Reshaping a minibinder against beta-amylase

A cysteine ends the target chain modelled here, just past a strand of hydrophobic residues and near a helix that carries a pair of arginines. The target is beta-amylase, a starch-degrading enzyme from the grass family, and the binder is a three-helix protein of 63 residues. All the complexes are computer models, and every binding outcome is a prediction drawn from them.

Target sequence: MVESAAAAGQSSSARKSGVPVFVMMPLDTVKTCCGSGLNHRKTMARDLAALKSSGVEGIMVGVWWGVVEGEEPGLYNFEGYMKLVEMARDARLKVQAVMSFHQCGGNVGDTVNIPLPRWVVEEMDKDQDLAYTDQCGRRSYEYVSLGCDDMPVLDGRTPIRCYTDFMRAFRDHFAAFLGDTLIFILC

Starting binder: SKMEEMFQEEQKLVEEAMKLGKDPFEIYVEVLKAMSPEFFSKNPEQFMKMLIEELKKIIKKYQ

In silico complex, binder last:
Amino acid sequence: MVESAAAAGQSSSARKSGVPVFVMMPLDTVKTCCGSGLNHRKTMARDLAALKSSGVEGIMVGVWWGVVEGEEPGLYNFEGYMKLVEMARDARLKVQAVMSFHQCGGNVGDTVNIPLPRWVVEEMDKDQDLAYTDQCGRRSYEYVSLGCDDMPVLDGRTPIRCYTDFMRAFRDHFAAFLGDTLIFILC
Amino acid sequence: SKMEEMFQEEQKLVEEAMKLGKDPFEIYVEVLKAMSPEFFSKNPEQFMKMLIEELKKIIKKYQ
């Protein structure tokens, strides 16, 4: 579920509690097809300045595996995320980057669907045990089953290796921003 | 919401690791290795709860 950036983060109760307020950006803030740019780029600087003036600490943005490593294994495209981080820095806003290994979307009310990387989905179609299986035996393509992590079936890598490679690629790419503008967490 | 609360708790832990001079990404790698494979068979919410608890344990080792 995505909450409007204008609505939730300015509440006086959040400031009173001493908790930093991070406003969740729309799921499609970075172009979901390839990660190369920003939707609404022309208004982004204005919108970030308005958020800063409202007193929020920063923005929260999902960093989706399917957007970043979506085309080829080992090929990471952070261009859109970098543009967003640079604009947030210029607005003196922090960025909470929530790295996610899940498919996004398919819930009621969602307007965005961000699948897992194409090459991962192709392997899940070939090997149904890679898809997560809930306690009722239903398969979910929202994420890879990590119970089989000893198998290098994702183009020569295990799922955990893919996740650690993704995290390291993020760290290396955003090294200049970490600890100041940018903090990353997992989901 | 629960997810927002967990995000804020996780960020606080990452900031603690950074104040201790630790690389948060290497801390996360240590966490994932300690959780695997038992934790990775859990649903996403349970995964994040376990991630946070393991992160706390590992950060305490460096305090």
């Amino acid at each position: 579920m995505v909450e409007s950036a204008a609505a939730a983060g300015q509440s006086s109760s959040a400031r009173k509690s001493g908790v930093p307020v991070f406003v969740m950006m729309p799921l499609d803030t970075v172009k979901t097809c390839c990660g190369s740019g920003l939707n609404h780029r022309k208004t982004m600087a204005r919108d970030l300045a308005a958020l800063k003036s409202s007193g929020v600490e920063g923005i929260m943005v999902g960093v989706w595996w399917g957007v970043v490593e979506g085309e080829e294994p080992g090929l990471y495209n952070f261009e859109g995320y970098m543009k967003l981080v640079e604009m947030a820095r210029d607005a003196r806003l922090k960025v909470q980057a929530v790295m996610s290994f899940h498919q996004c979307g398919g819930n009621v009310g969602d307007t965005v669907n961000i699948p897992l990387p194409r090459w991962v989905v192709e392997e899940m179609d070939k090997d149904q045990d890679l898809a997560y299986t809930d306690q009722c035996g239903r398969r979910s393509y929202e994420y890879v089953s990590l119970g089989c992590d000893d198998m290098p079936v994702l183009d020569g890598r295990t799922p955990i290796r893919c996740y650690t490679d993704f995290m390291r690629a993020f760290r290396d790419h955003f090294a200049a921003f970490l600890g100041d503008t940018l903090i990353f967490i997992l989901c | 919401s629960k997810m927002e609360e967990m995000f804020q708790e996780e960020q606080k832990l990452v900031e603690e690791a950074m104040k201790l001079g630790k690389d948060p990404f290497e801390i996360y790698v240590e966490v994932l290795k300690a959780m695997s494979p038992e934790f990775f068979s859990k649903n996403p919410e349970q995964f994040m709860k376990m991630l946070i608890e393991e992160l706390k344990k590992i950060i305490k080792k460096y305090q």

That cysteine is C187. The binder's first helix lies along the target strand around I185, its second meets the target helix bearing M167, R168 and R171, and its third reaches the target's L186 and C187. Each variant makes its swaps in the current lead, the best binder so far, and is compared with it.

The first variant pairs E10Q with S36A, and predicted binding is stronger. Like the glutamate before it, Q10 rests on the target's I185 and hydrogen-bonds to the backbone of L186, but it brings no charge to this hydrophobic stretch. A36 still only grazes the target, now at L146 and G147 as well as I160. Losing a charge and a hydroxyl may suit these surroundings, though neither swap is tested alone. Both are carried forward.

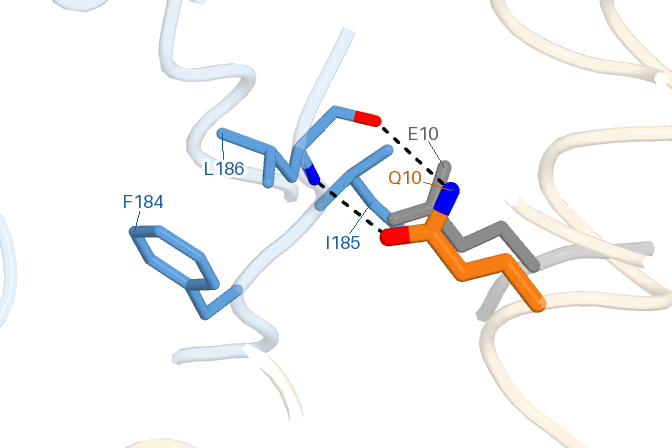
E10Q beside the target's F184, I185 and L186, with the old side chain gray, the new one orange and target residues blue, as in the other close-ups. These views use one predicted model apiece and draw its polar contacts as dashes; the description keeps to bonds found in a majority of the models.

Y28W, F40I and L51Q together are predicted to impair binding greatly. In the second helix, Y28 lies against the target's M167, F184 and L186, whereas the bulkier tryptophan keeps only M167 of these, reaching C187 and the backbone of I185 instead. I40 gives up the loop's hold on the target's Y132 and L146, and polar Q51 leaves L186. Any of these losses could matter.

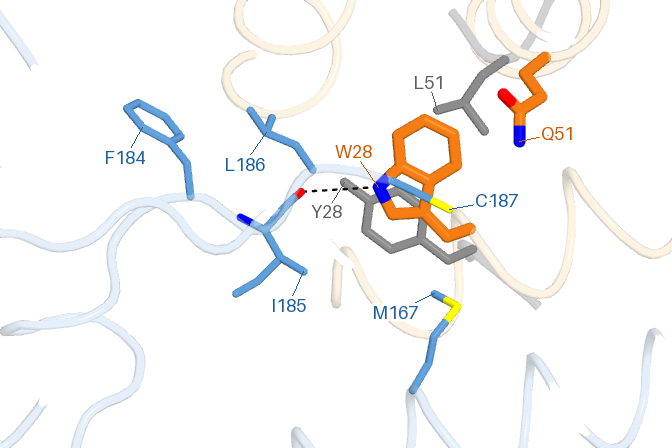
Y28W and L51Q with the target's M167 and F184 through C187.

With Q11M and F40K, predicted binding is about the same. M11 trades a hydrogen bond to the target's Q96 for packing on Q96 and I185, while K40 leaves Y132 and L146 for G147. The binder's F25 also slips off the target's F170, L178 and F184. Gains may offset losses, and the current lead stays.

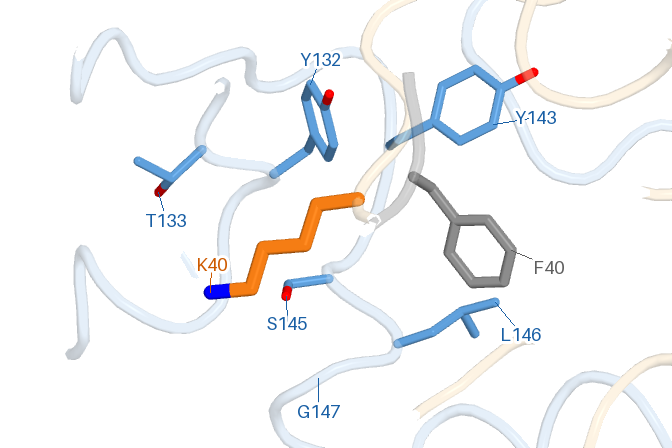
F40K among the target's Y132, T133, Y143, S145, L146 and G147.

The modelled interface deteriorates sharply with Q10I and F25Y. Isoleucine cannot make the side-chain hydrogen bond that Q10 offers the target's L186 backbone. F25, early in the second helix, occupies a pocket formed by the target's M167, F170, R171, L178 and F184. Tyrosine shifts toward T164 and R168, perhaps because its hydroxyl needs a polar partner, and the binder's E26 loses its salt bridges to R168 and R171.

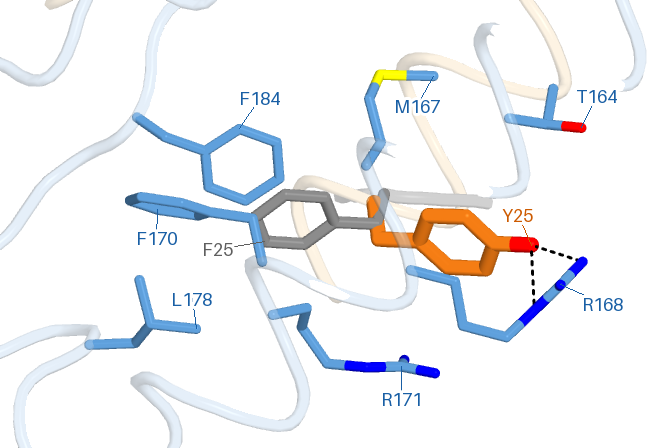
F25Y with the target's T164, M167, R168, F170, R171, L178 and F184.

Y28S with F39Y is expected to hurt badly. Serine still touches the target's F184 but is too short to span M167 and L186 as the ring does. In the binder's loop, Y39 loses the phenylalanine's contact with the target's Y132 and finds no lasting replacement. The missing ring at 28 is a plausible cause, although the pairing leaves that open.

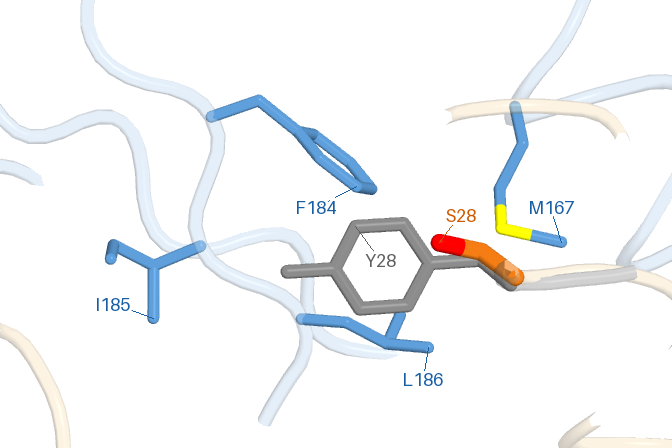
Y28S with the target's M167, F184, I185 and L186.

The variant carrying M3Q and Y28P is far inferior by the score. The model cannot place it reliably, so there are no new contacts to read. M3 only brushes the target's C187 in the current lead, which makes Y28P the likelier cause: proline removes the aromatic ring and tends to break a helix.

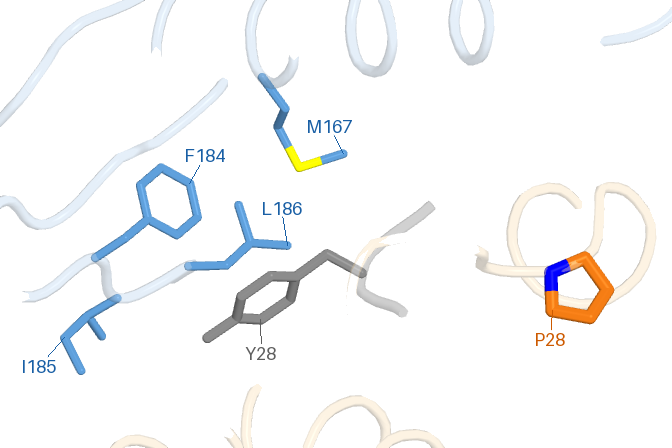
Y28P, laid onto the earlier design's pose, with the target's M167, F184, I185 and L186.

Predicted binding is much weaker with A36R and L51E. The long R36 makes only glancing contact with the target's L146. E51 still lies on L186, but sets a negative charge against a hydrocarbon side chain, which probably costs favorable contact with water. Nearby, the binder's M48 comes away from the target's C187.

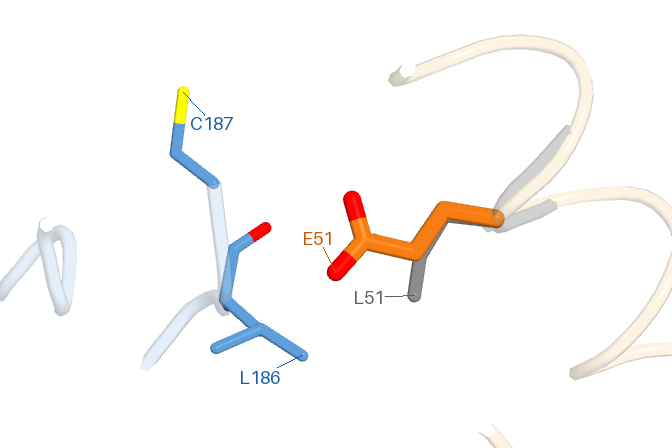
L51E beside the target's L186 and C187.

With M18K and F40P, the modelled interface improves. K18 just reaches the target's G179, where methionine has no lasting contact. P40 gives up L146 and a backbone hydrogen bond to Y132, and sits against the target's Y132 and Y143. Proline packs well on aromatic rings and may stiffen this loop. The first helix also resettles, with E4 gaining the target's V19, F22 and Q96, so the cause is uncertain. Both swaps join the current lead.

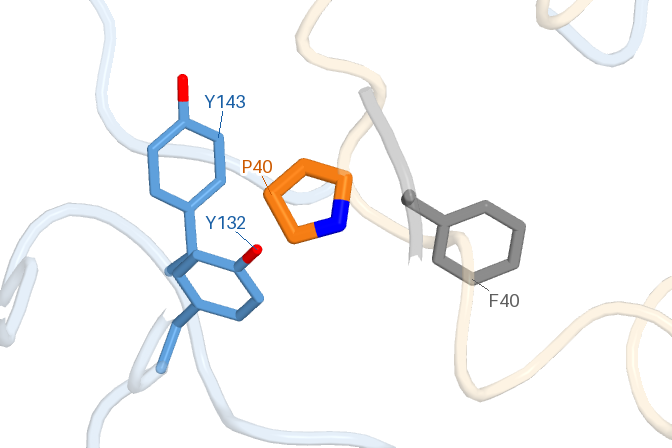
F40P with the target's Y132 and Y143, the old binder laid onto the new pose.

Combining E5K, Q11H and D23E is expected to hurt considerably. The binder shifts on the target. H11 gains the target's F22 and Q96 but loses the glutamine's hydrogen bond to the F184 backbone, and the binder's E4 loses its partners. K5 drops a faint contact with V19, while E23 preserves the salt bridge to R171. These contacts do not readily explain so large a fall.

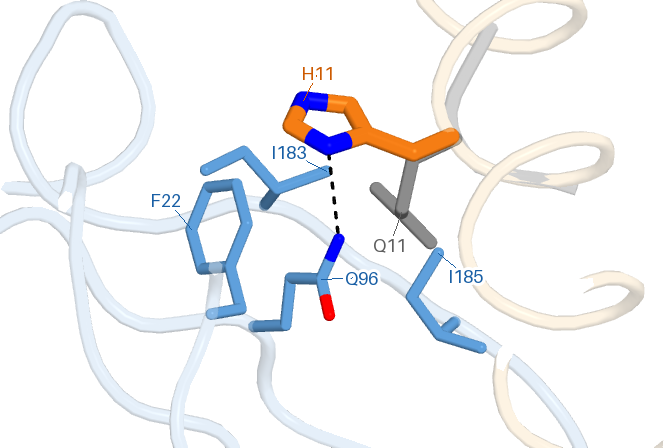
Q11H with the target's F22, Q96, I183 and I185, the old binder laid onto the new pose.

F25L and P40A give weaker predicted binding. Leucine lies on the target's M167, R168 and R171 but misses F170, L178 and F184, suggesting that it fills the pocket less well than phenylalanine. A40 regains the backbone hydrogen bond to the target's Y132 and lets go of Y143. Both positions lose packing, and either could be responsible.

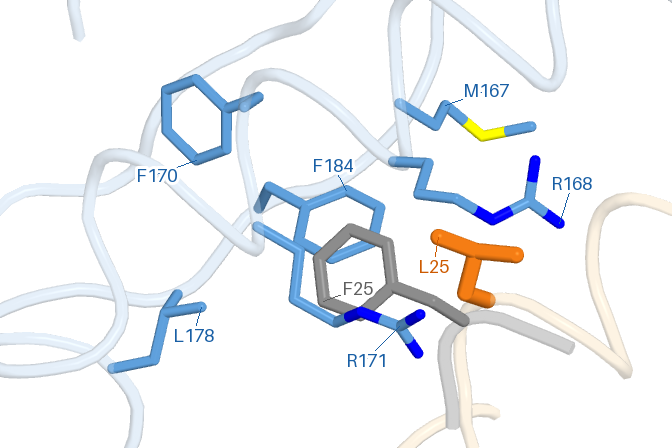
F25L with the target's M167, R168, F170, R171, L178 and F184.

E4G and Q8R leave the prediction essentially unchanged. Glycine loses the glutamate's contacts with the target's V19, F22 and Q96, and R8 leaves P20 to skim V19. The binder's Q10 and Q11 meanwhile settle onto the target's I185. The start of the first helix thus seems dispensable, or at least easily compensated. Neither swap is kept.

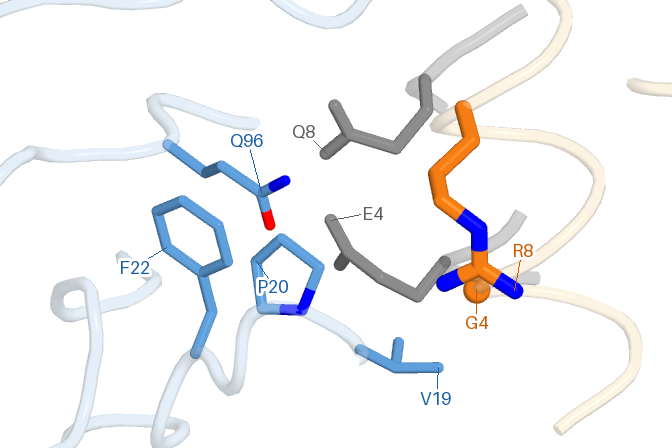
E4G and Q8R with the target's V19, P20, F22 and Q96.

F39Y, M48Q and I59L are predicted to improve binding. Y39 keeps the phenylalanine's contact with the target's L146, moves from L186 to C187, and hydrogen-bonds to the C187 backbone. Q48 exchanges packing on C187 for a hydrogen bond to the L186 backbone. Position 59 stays clear of the interface. Pairing up the polar backbone at the target's chain end may be the benefit. F39Y appeared earlier in a much poorer variant, which lacked Y28 and P40, so context probably matters. All three swaps are carried forward.

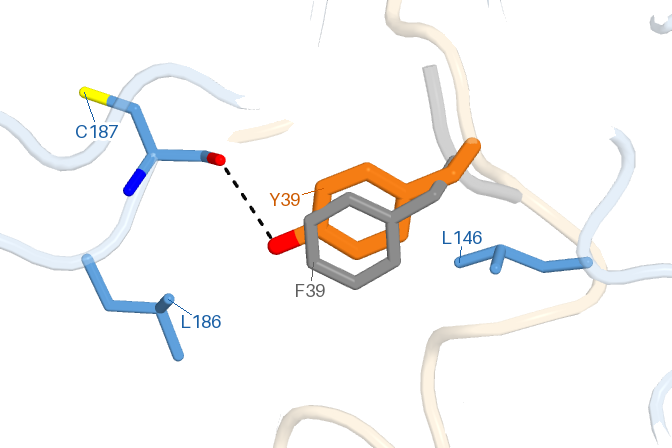
F39Y with the target's L146, L186 and C187.

F7N with L51I is level with the current lead by the score. The smaller N7 keeps the target's I185 but loses M60 and C187. I51 stays on L186 and adds C187, preserving the hydrophobic character that glutamine and glutamate lack. The ring at 7 may be expendable, or the isoleucine may make up for it. The current lead is retained.

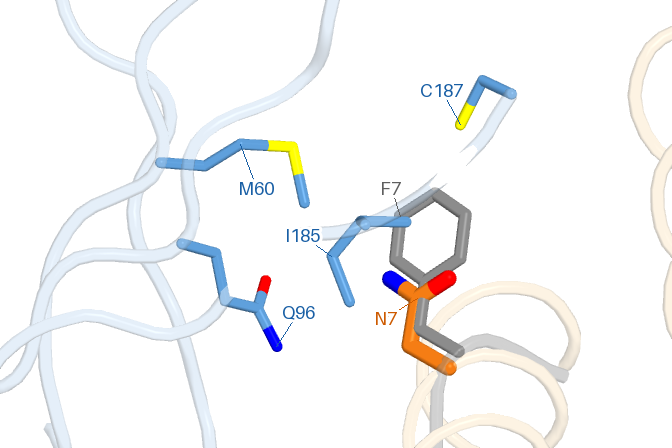
F7N with the target's M60, Q96, I185 and C187.

D23N and V29P are predicted to impair binding severely. Neutral asparagine cannot form the aspartate's salt bridge with the target's R171 and hardly meets it. P29 keeps T164 and exchanges R168 for M167, but it lacks the backbone NH that a helix needs and may distort the segment carrying the binder's F25 and Y28. Lost charge and helix strain are both credible causes.

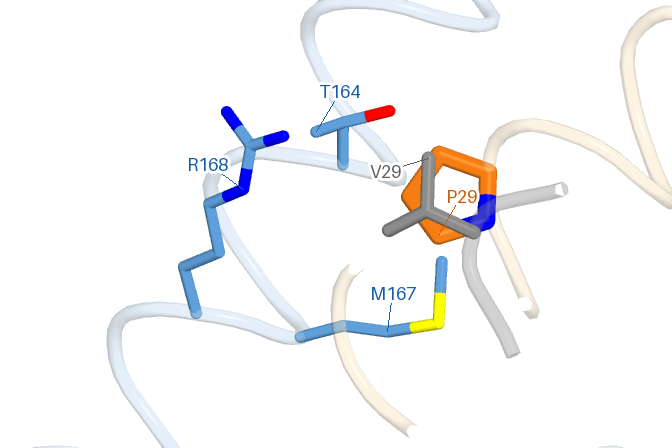
V29P with the target's T164, M167 and R168.

The modelled interface deteriorates with E4M, Y39I and P40K. M4 moves from the target's V19, F22 and Q96 to M60. I39 keeps L146 but loses both the packing and the hydrogen bond at C187, and K40 only skims the target around Y132. Since earlier swaps at 4 and, before the proline arrived, at 40 were tolerated, the loss of Y39 or of the proline's packing is the more likely cause.

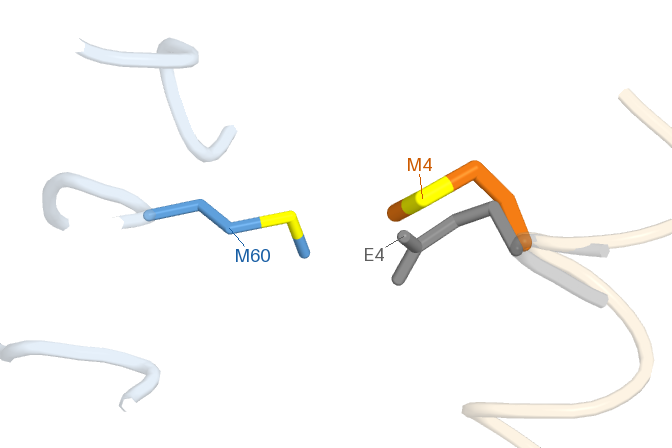
E4M with the target's M60, the old binder laid onto the new pose.

The best design overall carries E10Q, M18K, S36A, F39Y, F40P, M48Q and I59L. Its predicted binding is far stronger than that of the starting binder, and its interface is modelled with confidence.

Final binder: SKMEEMFQEQQKLVEEAKKLGKDPFEIYVEVLKAMAPEYPSKNPEQFQKMLIEELKKILKKYQ

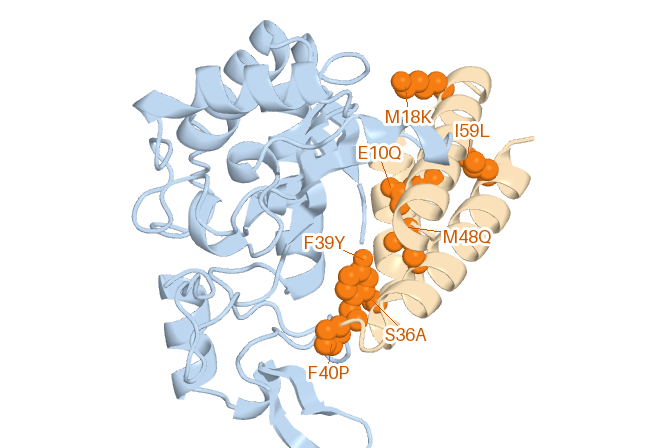
The final complex, with the target pale blue, the binder pale orange and the side chains that differ from the start as orange spheres.

The predictions favor a binder that covers this target's hydrophobic surface with aromatic rings, though the swaps always came in groups and each preference is an inference. The second helix appears to carry the interface, with phenylalanine at 25 by the target's M167, F170, L178 and F184, and tyrosine at 28 across M167, F184 and L186. Acidic binder residues at 23 and 26 complement the target's R171 and R168, and leucine or isoleucine at 51 suits its L186.

Along the target's backbone from F184 to C187, the models favor neutral hydrogen-bonding side chains: glutamine at binder positions 10, 11 and 48, and tyrosine at 39. Proline suits loop position 40, against the target's Y132 and Y143, and a small residue suits 36, while 4, 7 and 8 appear more forgiving. The predictions argue against proline in the middle of the second helix, replacing the rings at 25 or 28, removing the charge at 23, and putting a polar or charged side chain at 51.